# Fitting a nanobody to a bacterial FKBP-type isomerase

The surface this nanobody covers is built mostly from strands and loops, with aromatic and aliphatic side chains lying among polar and charged ones. It belongs to the probable FKBP-type 16 kDa peptidyl-prolyl cis-trans isomerase of Pseudomonas fluorescens.

Target sequence: MTDQVLAEQRIGQNTEVTLHFALRLENGDTVDSTFDKAPATFKVGDGNLLPGFEAALFGFKAGDKRTLQILPENAFGQPNPQNVQIIPRSQFQNMDLSEGLLVIFNDAANTELPGVVKAFDDAQVTIDFNHPLAGKTLTFDVEIIDVKAL

Starting nanobody: EVQLVESGGGVVQPGRSLRLSCAASGFTFSYYNMHWVRQAPGKGLEWIGNINYIGLTNYNPSLKSLVTISRDDSTNTLYLQMNSLRAEDTAIYYCARGKLTLSGRLTDELDYWGKGTLVTVSS

Modelled complex:
């Protein structure tokens, strides 16, 4: 009786979850994973885990293994076209450019701004300052290890 | 300019709890994995754990029962909660930023470090 109740604790408000996960792009590239190291932890409702990821886990219990798709609206949103800028090629001097290259810029307040090369030619470079995962559907592979009532 | 400023250190009695803070500025905090690392006197660096940019945490297995890492992206602040402190937890505690392209493991590149805050666990 008591063991069945503990085995049925499900992810929900006021629970702490321990899990293995892998976060992958559609092309199969792994963004992050715990499967070869210690598992990750979060507390439901504390505001740390992005809401779309948290909601995707509701109702699961220890022992569950799932592959979930997280659409952009539930992850990092759609890219804002206004965060894409065209910058003169001359500002990149001797840099070997390639599509997908991460370049670090500094604004007038010396705040670091990462941007990704979207396209370039001899005259100009298109830089995307959106979150690197904006617009991407993510695969969230999970293995729930423990769910503990708080 | 990227800055990481730790606070909350000091002298604390064994068995007590302590919460450290790391104030971040000069970068888009919510994009980055953030780490805590410590260095006890005369010892090497010991990775405590991290919290990634989607909010999941990983801990050094030897410390997982002692520590909790959290972040508040609205205030650009990283936290380390330490419980049941012992004399061997005496160390300088550093906040560090994971490079954007990697998972944020200690063996991955940590590109900016704070100056640290000293925690002394003593009677």
């Amino acid at each position: 009786m008591t063991d069945q109740v503990l085995a049925e604790q499900r992810i929900g408000q006021n629970t702490e979850v321990t899990l293995h996960f892998a976060l992958r792009l559609e092309n199969g590239d792994t963004v992050d994973s715990t499967f070869d190291k210690a598992p990750a932890t979060f507390k439901v409702g504390d505001g740390n885990l992005l809401p779309g990821f948290e909601a995707a886990l509701f109702g699961f219990k220890a022992g569950d293994k799932r592959t979930l798709q997280i659409l952009p609206e539930n992850a990092f949103g759609q890219p804002n076209p206004q965060n894409v800028q065209i910058i003169p090629r001359s500002q990149f001097q001797n840099m070997d450019l390639s599509e997908g290259l991460l370049v670090i810029f500094n604004d007038a307040a010396n705040t670091e701004l990462p941007g990704v090369v979207k396209a370039f030619d001899d005259a100009q470079v298109t830089i995307d300052f959106n979150h690197p995962l904006a617009g991407k559907t993510l695969t969230f592979d999970v293995e729930i290890i423990d769910v503990k009532a708080l | 300019e990227v800055q990481l400023v730790e606070s909350g250190g000091g002298v604390v009695q064994p068995g007590r709890s302590l919460r450290l803070s790391c104030a971040a500025s000069g970068f888009t905090f919510s994009y980055y994995n953030m780490h805590w690392v410590r260095q006890a006197p005369g010892k090497g660096l010991e990775w405590i754990g991290n919290i990634n940019y989607i909010g999941l945490t990983n801990y050094n297995p030897s410390l997982k029962s002692l520590v909790t890492i959290s972040r508040d992206d609205s205030t650009n602040t990283l936290y380390l909660q330490m419980n049941s402190l012992r004399a061997e937890d005496t160390a300088i505690y550093y906040c560090a930023r994971g490079k954007l392209t990697l998972s944020g493991r200690l063996t991955d590149e940590l590109d900016y470090w704070g100056k640290g805050t000293l925690v002394t666990v003593s009677s």

Every structure and effect on binding here is a computed prediction, not a measurement. Each design is made from the baseline, the best design so far. Numbering is sequential along each chain, and residues are the binder's unless assigned to the target.

## 1. Four mutations in CDR1 and CDR2

Tyr31Leu, Asn52Val, Gly55Leu and Leu56Lys go into a starting nanobody that cannot be placed reliably on the target, so the old contacts are unknown. With these introduced, the predicted verdict for binding is impairment. The variant's placement is also uncertain, which leaves no structural explanation.

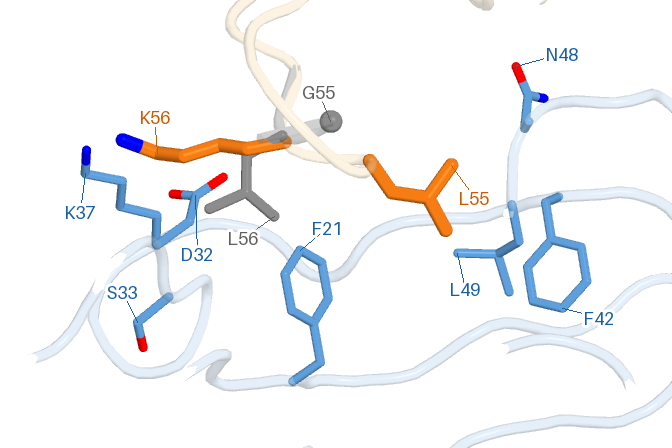
Leu56Lys and Gly55Leu with target Phe21, Phe42 and Leu49, the old binder overlaid on the new pose (old side chains gray, new orange, target blue). Dashes in these pictures mark polar contacts in a single prediction; the description keeps to bonds found in a majority of the models.

## 2. Moving a glycine

Gly26His and Phe27Glu alter CDR1 while Leu56Gly removes a CDR2 side chain, again with no known contacts. This variant is thought to leave the binder less able to bind. No dependable pose emerges to say why, and the starting sequence remains the baseline.

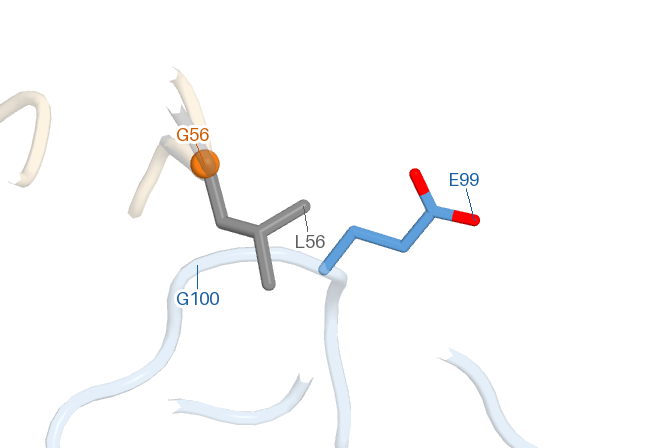
Leu56Gly with target Glu99 and Gly100, the old binder overlaid on the new pose.

## 3. Redistributing tyrosines

Asn58Tyr in CDR2 accompanies Arg105Tyr and Tyr112His in CDR3, all at positions without known partners. This trio versus the baseline: stronger, by prediction, and all three carry forward.

There is now a credible pose. Tyr58 rests against target Thr34, Pro39 and Ala40, Tyr105 meets target Val31, Pro132 and Leu133, and His112 makes no consistent contact. No single mutation can take the credit.

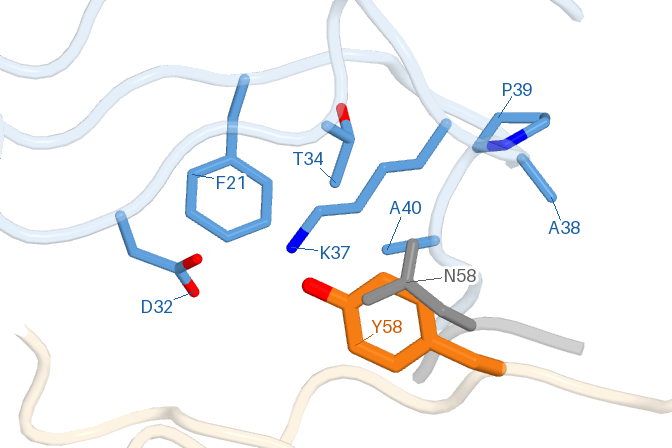
Asn58Tyr with target Thr34, Pro39 and Ala40.

## 4. Replacing three tyrosines

Next come Tyr31Phe, Tyr58Ser and Tyr105Arg. Tyr58 and Tyr105 have the contacts just described, while Tyr31 lies against target Pro114, His131 and Pro132 and hydrogen-bonds to that histidine's backbone. Think of the set as neutral for predicted binding; it is not kept.

Phe31 retains the packing without the bond, Ser58 hydrogen-bonds to the target's Pro39 backbone, and Arg105 forms a salt bridge with target Asp29. Gains and losses may cancel.

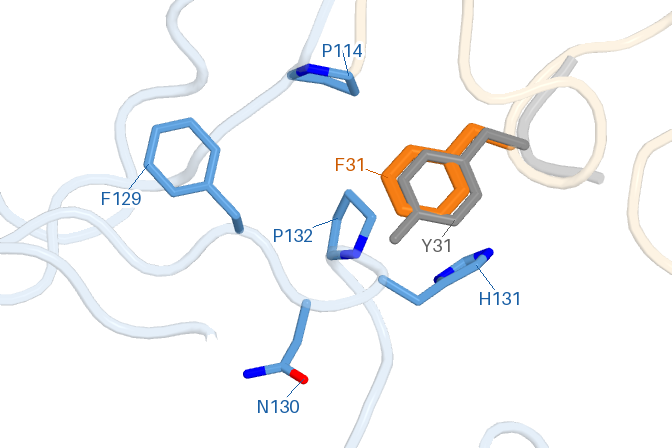
Tyr31Phe with target Pro114, His131 and Pro132.

## 5. Serine at position 31

Tyr31Ser alone replaces the ring that meets target Pro114, His131 and Pro132. If the binder undergoes this mutation, its complex is expected to form far less readily. The pose becomes uncertain again, plausibly because serine, despite its hydroxyl, cannot supply the broad face that proline and histidine rings pack against.

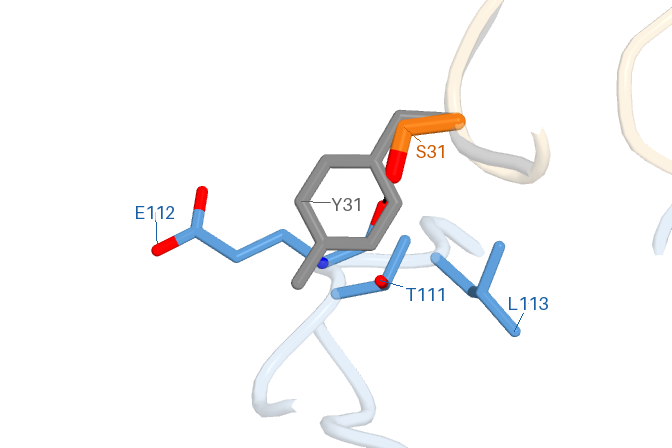
Tyr31Ser with target Thr111, Glu112 and Leu113, the old binder overlaid on the new pose.

## 6. Proline in CDR3

Leu102Pro changes a side chain that touches the target's Gly100, Leu102 and Val116. If it is introduced, the computed verdict is essentially no change, so the baseline stays. Pro102 makes a main-chain hydrogen bond with target Leu102, which, perhaps with a stiffer loop, may offset the lost packing.

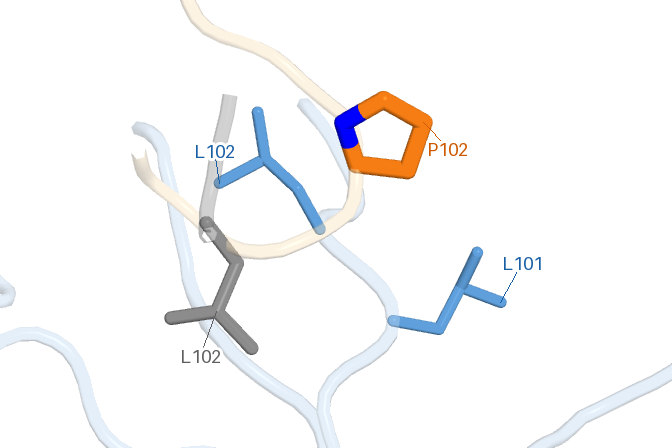
Binder Leu102Pro with target Leu101 and Leu102, the old binder overlaid on the new pose.

## 7. Smaller side chains in CDR3

Leu102Pro returns with Thr101Ser and Tyr105Ala. Thr101 only grazes target Leu102, whereas Tyr105 covers target Val31, Pro132 and Leu133. The variant is predicted to leave the binder less able to bind.

Ser101 stays peripheral, Pro102 repeats its backbone bond, and Ala105 hardly reaches target Thr30 and Val31. Since the proline alone is neutral, lost bulk at 105 is a reasonable suspect, though it is not isolated.

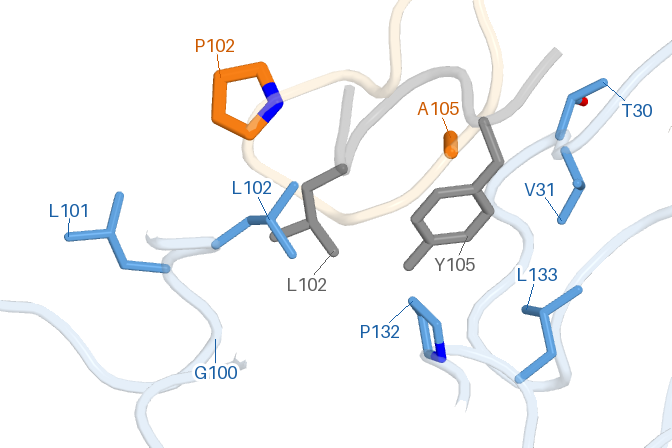
Leu102Pro and Tyr105Ala with target Thr30, Val31, Leu102 and Pro132.

## 8. Mutations across all three CDRs

This design combines Thr28Lys, Ile51Gln, Tyr105Ile and Leu106Lys. Thr28 skims target residues Glu112 to Pro114, Ile51 touches target Asn48, and Tyr105 and Leu106 lie along target Val31 and Asp32. Against the baseline: equivalent in predicted binding, and not retained.

Lys28 remains marginal, Gln51 hydrogen-bonds to target Asn48, Ile105 pairs backbones with target Thr30, and Lys106 forms a salt bridge with target Asp36. These polar gains may balance lost packing and lost hydrogen bonds from Tyr31 and Thr57.

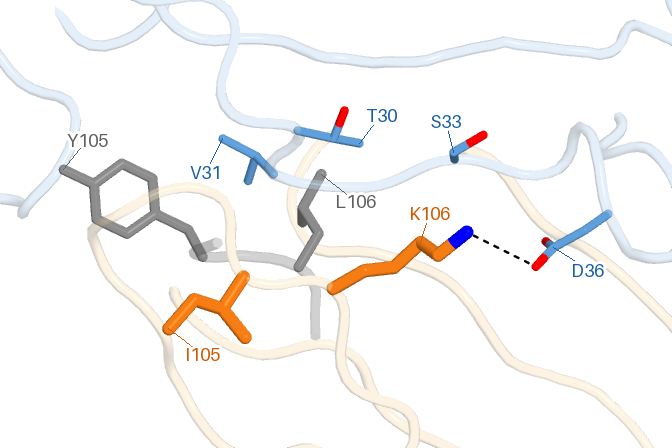
Tyr105Ile and Leu106Lys with target Thr30, Val31 and Asp36, the old binder overlaid on the new pose.

## 9. Leucine at position 54, in combination

Ile54Leu joins Tyr31Phe, Tyr58Asn and Leu102Pro. Ile54, in CDR2, sits in a hydrophobic pocket of target Leu49, Leu50, Phe53 and Phe76. Think of this as a probable downgrade to modelled binding.

Leu54 keeps both aromatic partners and a backbone bond to target Leu50, but stops packing against the leucines. Asn58 and Pro102 bond to target backbone, while Phe31 loses its hydrogen bond. Leucine's branching may fit less well, but the other mutations cloud the comparison.

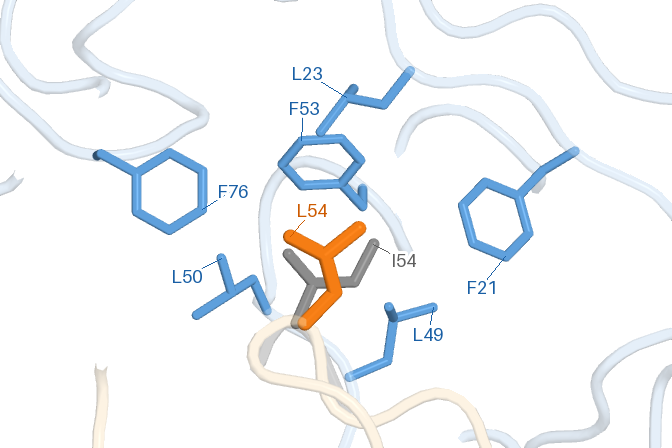
Ile54Leu with target Leu49, Leu50, Phe53 and Phe76.

## 10. Phenylalanines in CDR2

Ile54Phe and Leu56Phe come with Tyr58Asn and Tyr105Arg. Beside Ile54's pocket, Leu56 contacts target Phe21, Ala40, Phe42 and Leu49. With these mutations, the prediction is that the complex probably forms less readily.

Yet Phe54 now reaches target Phe21 and Leu23, Phe56 adds target Leu19 and Phe140, and Arg105 pairs with target Asp29. Asn58 touches only target Ala40. The contacts do not readily explain this result, although the rings might crowd each other.

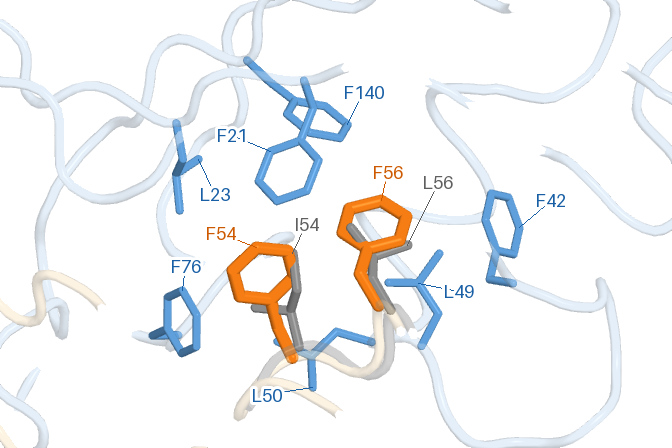
Leu56Phe and Ile54Phe with target Phe21, Leu23, Phe42, Phe76 and Phe140.

## 11. The hydroxyl at position 31

Tyr31Phe by itself deletes the hydroxyl from the residue bonded to the target's His131 backbone. The predicted verdict for binding is impairment.

Phe31 still touches target Pro114 and His131, but loses the bond and its contact with target Pro132. Tyr105 also leaves target Pro132 and Leu133. In this background, the hydroxyl may help seat the ring.

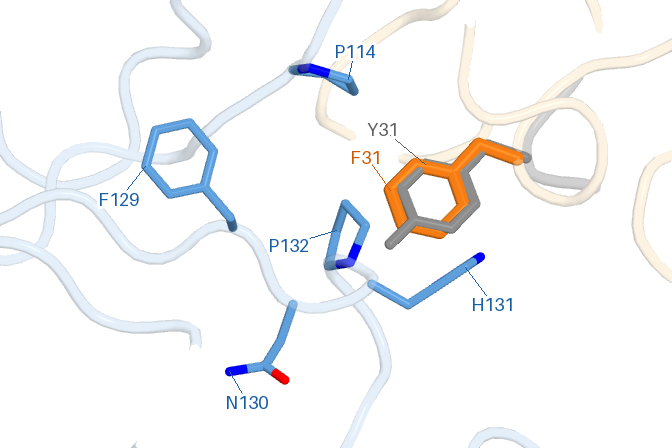
Tyr31Phe with target Pro114, Asn130, His131 and Pro132.

## 12. Leucine at position 53, in combination

Tyr53Leu, replacing a CDR2 ring that touches target Phe76 and Leu133, is combined with Tyr31Phe, Tyr58Ser and Leu102Pro. This variant is predicted to leave the binder better able to bind, and becomes the baseline.

Leu53 keeps target Phe76, Phe31 keeps the tyrosine's packing partners, and Ser58 and Pro102 bond to the backbone of target Pro39 and Leu102, respectively. Ile54 and Leu56 both gain target Phe140, so CDR2 may sit deeper. Notice that a mutation unfavorable alone can belong to a favorable set.

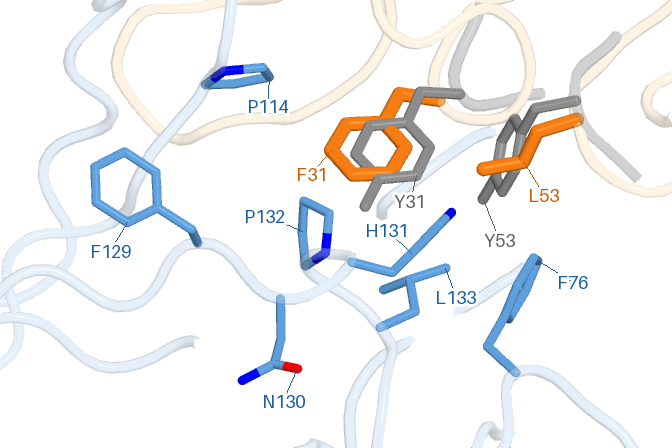
Tyr31Phe and Tyr53Leu with target Phe76, Pro114, His131 and Leu133.

## 13. Tyrosine at position 53

Leu53Tyr reverses one of those mutations, where leucine touches only target Phe76. The reversion versus the baseline: equivalent, as computed, so leucine stays.

Tyr53 adds target His131 and Leu133, while Ile54 and Leu56 lose target Phe140. Apparently neither Leu53 nor that deeper contact explains the previous gain by itself.

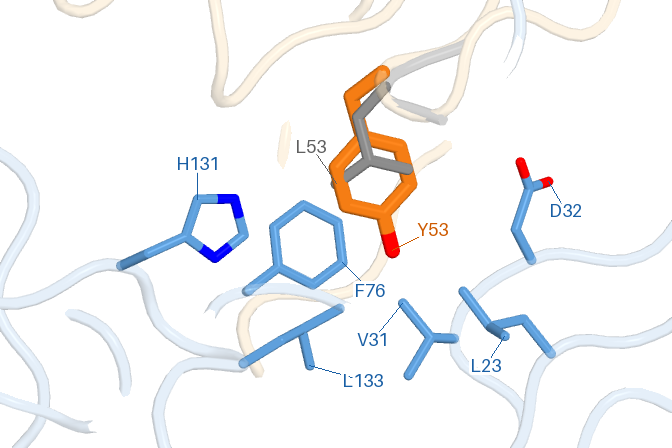
Leu53Tyr with target Phe76, His131 and Leu133.

## 14. Paired changes in CDR2 and CDR3

Leu53Ile and Leu56Phe alter residues facing the target's aromatic cluster. Ser103Gly changes one that brushes target Gly100 and Leu102, and Leu106Asp one that rests on target Asp32. Think of the combination as neutral for expected binding; the baseline holds.

Ile53 keeps target Phe76, Phe56 reaches target Leu19 and Leu57, and Gly103 makes only glancing contact. Asp106 forms a salt bridge with target Lys37 but lies near target Asp32 and Asp36, so attraction and repulsion may cancel.

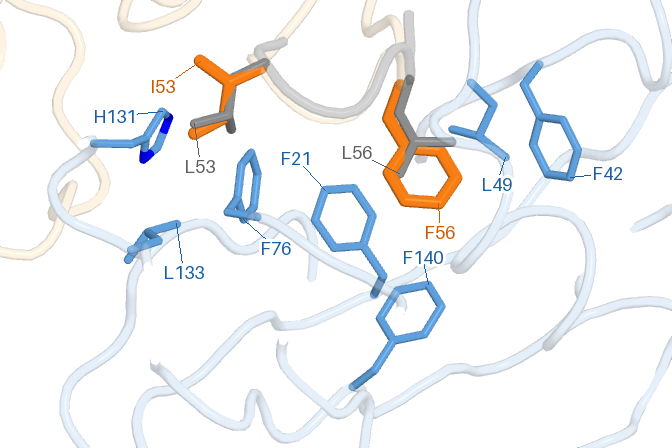
Leu56Phe and Leu53Ile with target Phe21, Phe42, Leu49 and Phe76.

## 15. Arginine at position 105

Tyr105Arg now comes alone. In this baseline, Tyr105 touches target Leu25, Asp29 and Val31, hydrogen-bonding to the aspartate. If the binder undergoes this mutation, its complex is predicted to form far more readily, and the arginine carries forward.

Arg105 simply lies against target Thr30, while Phe31 trades target Pro114 for target Leu102. Those contacts hardly explain so large a gain. Positive charge may suit this aspartate-rich stretch of the target, but the salt bridge from designs 4 and 10 is absent, and neither of those improved.

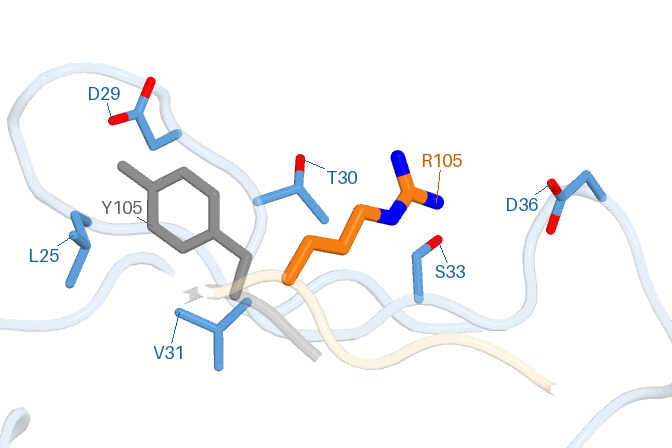
Tyr105Arg with target Leu25, Asp29, Thr30, Val31 and Asp36.

## 16. Polar replacements in CDR2 and CDR3

The mutations are Ile51Asp, Thr57Asn, Arg97His and Arg105Ser. Ile51 touches target Asn48, Thr57 hydrogen-bonds to target Thr41 through backbone and side chain, Arg97 forms a salt bridge with target Glu112, and Arg105 meets target Thr30. The predicted verdict is severe impairment.

The pose shifts, Asp51 and His97 have no stable partners, and Asn57 and Ser105 only graze the surface. Losing several anchors together is the likely cause.

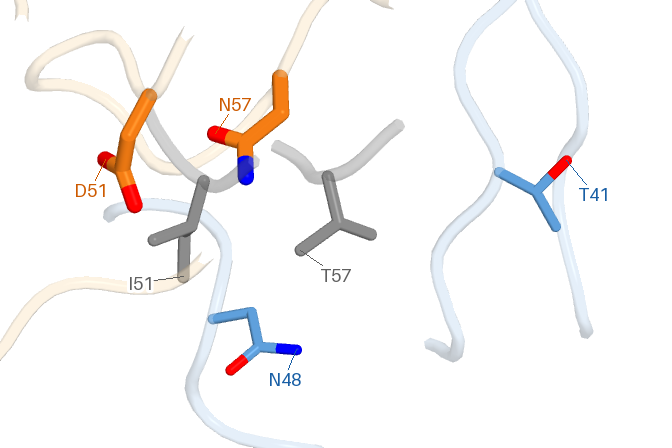
Thr57Asn and Ile51Asp with target Thr41 and Asn48.

## 17. A longer acid at position 108

Asp108Glu lengthens the CDR3 residue that forms a salt bridge with target Lys37. The variant is expected to leave the binder about as able to bind, and aspartate stays. Glu108 preserves the bridge and packs against the lysine, whose flexibility probably accommodates either length.

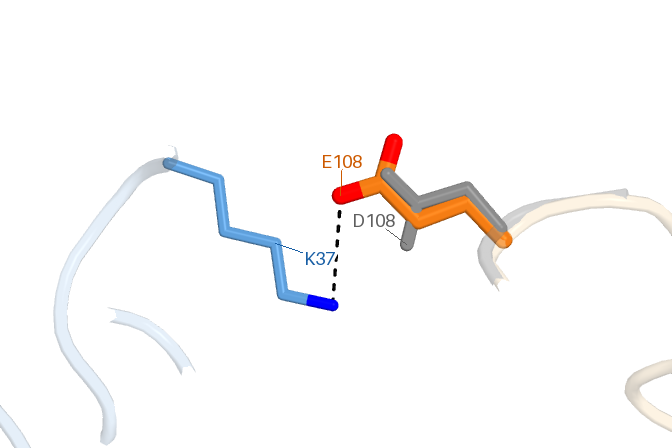
Asp108Glu with target Lys37.

## 18. Positions 56, 57 and 97

Leu56Thr, Thr57Leu and Arg97Gln change the residues engaging the target's hydrophobic pocket, Thr41 and Glu112, respectively. This set versus the baseline: far weaker in predicted binding.

Thr56 scarcely reaches the pocket, Leu57 packs against target Thr41 but keeps only the backbone-to-backbone hydrogen bonding, and Gln97 has no lasting contact. Each loss is chemically plausible as a cause, but they cannot be separated.

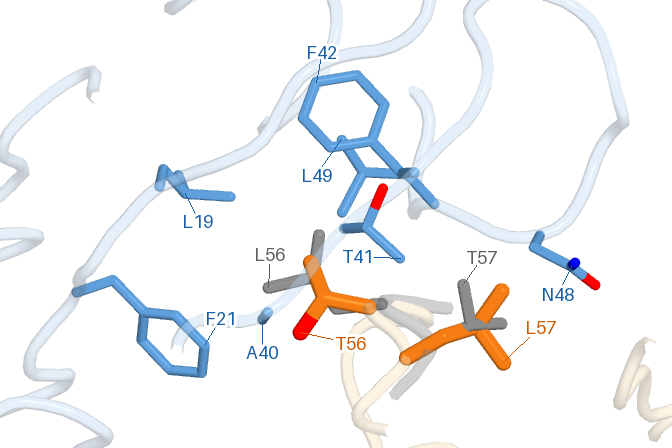
Leu56Thr and Thr57Leu with target Phe21, Thr41, Phe42 and Leu49.

## What this target wants from a binder

Design 15 is the best overall, with a confidently modelled interface and far better predicted binding than the start. It carries Tyr31Phe, Tyr53Leu, Asn58Ser, Leu102Pro and Tyr112His, with the original Arg105 restored.

Final nanobody: EVQLVESGGGVVQPGRSLRLSCAASGFTFSFYNMHWVRQAPGKGLEWIGNINLIGLTSYNPSLKSLVTISRDDSTNTLYLQMNSLRAEDTAIYYCARGKLTPSGRLTDELDHWGKGTLVTVSS

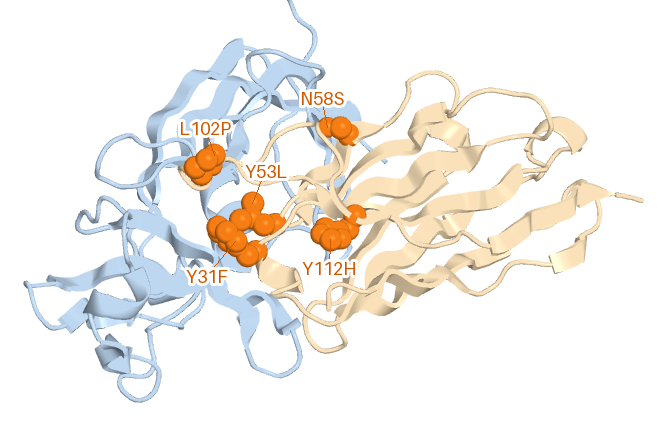
The final complex, with the target pale blue, the binder pale orange and side chains that differ from the start as orange spheres.

The predictions favor a hydrophobic CDR2, with Ile54 and Leu56 filling the pocket around target Phe21, Phe42, Leu49, Phe53 and Phe76. Position 53 accepts leucine or tyrosine. Position 31 wants an aromatic ring against target His131 and Pro132, and the value of its hydroxyl may depend on context.

Around that core, they favor Thr57 bonded to target Thr41, Asn33 and Asn52 bonded to target Asp32, Arg97 opposite target Glu112, and either acid at 108 opposite target Lys37. These are modelled contacts whose separate contributions are untested. Arginine at 105 is strongly preferred to tyrosine in the final background.

They argue against serine at 31, and against combinations that shrink 105, make 56 small or polar, or remove Thr57 and Arg97 together. Putting phenylalanine at both 54 and 56 is probably unhelpful too, even though the rings touch more of the target.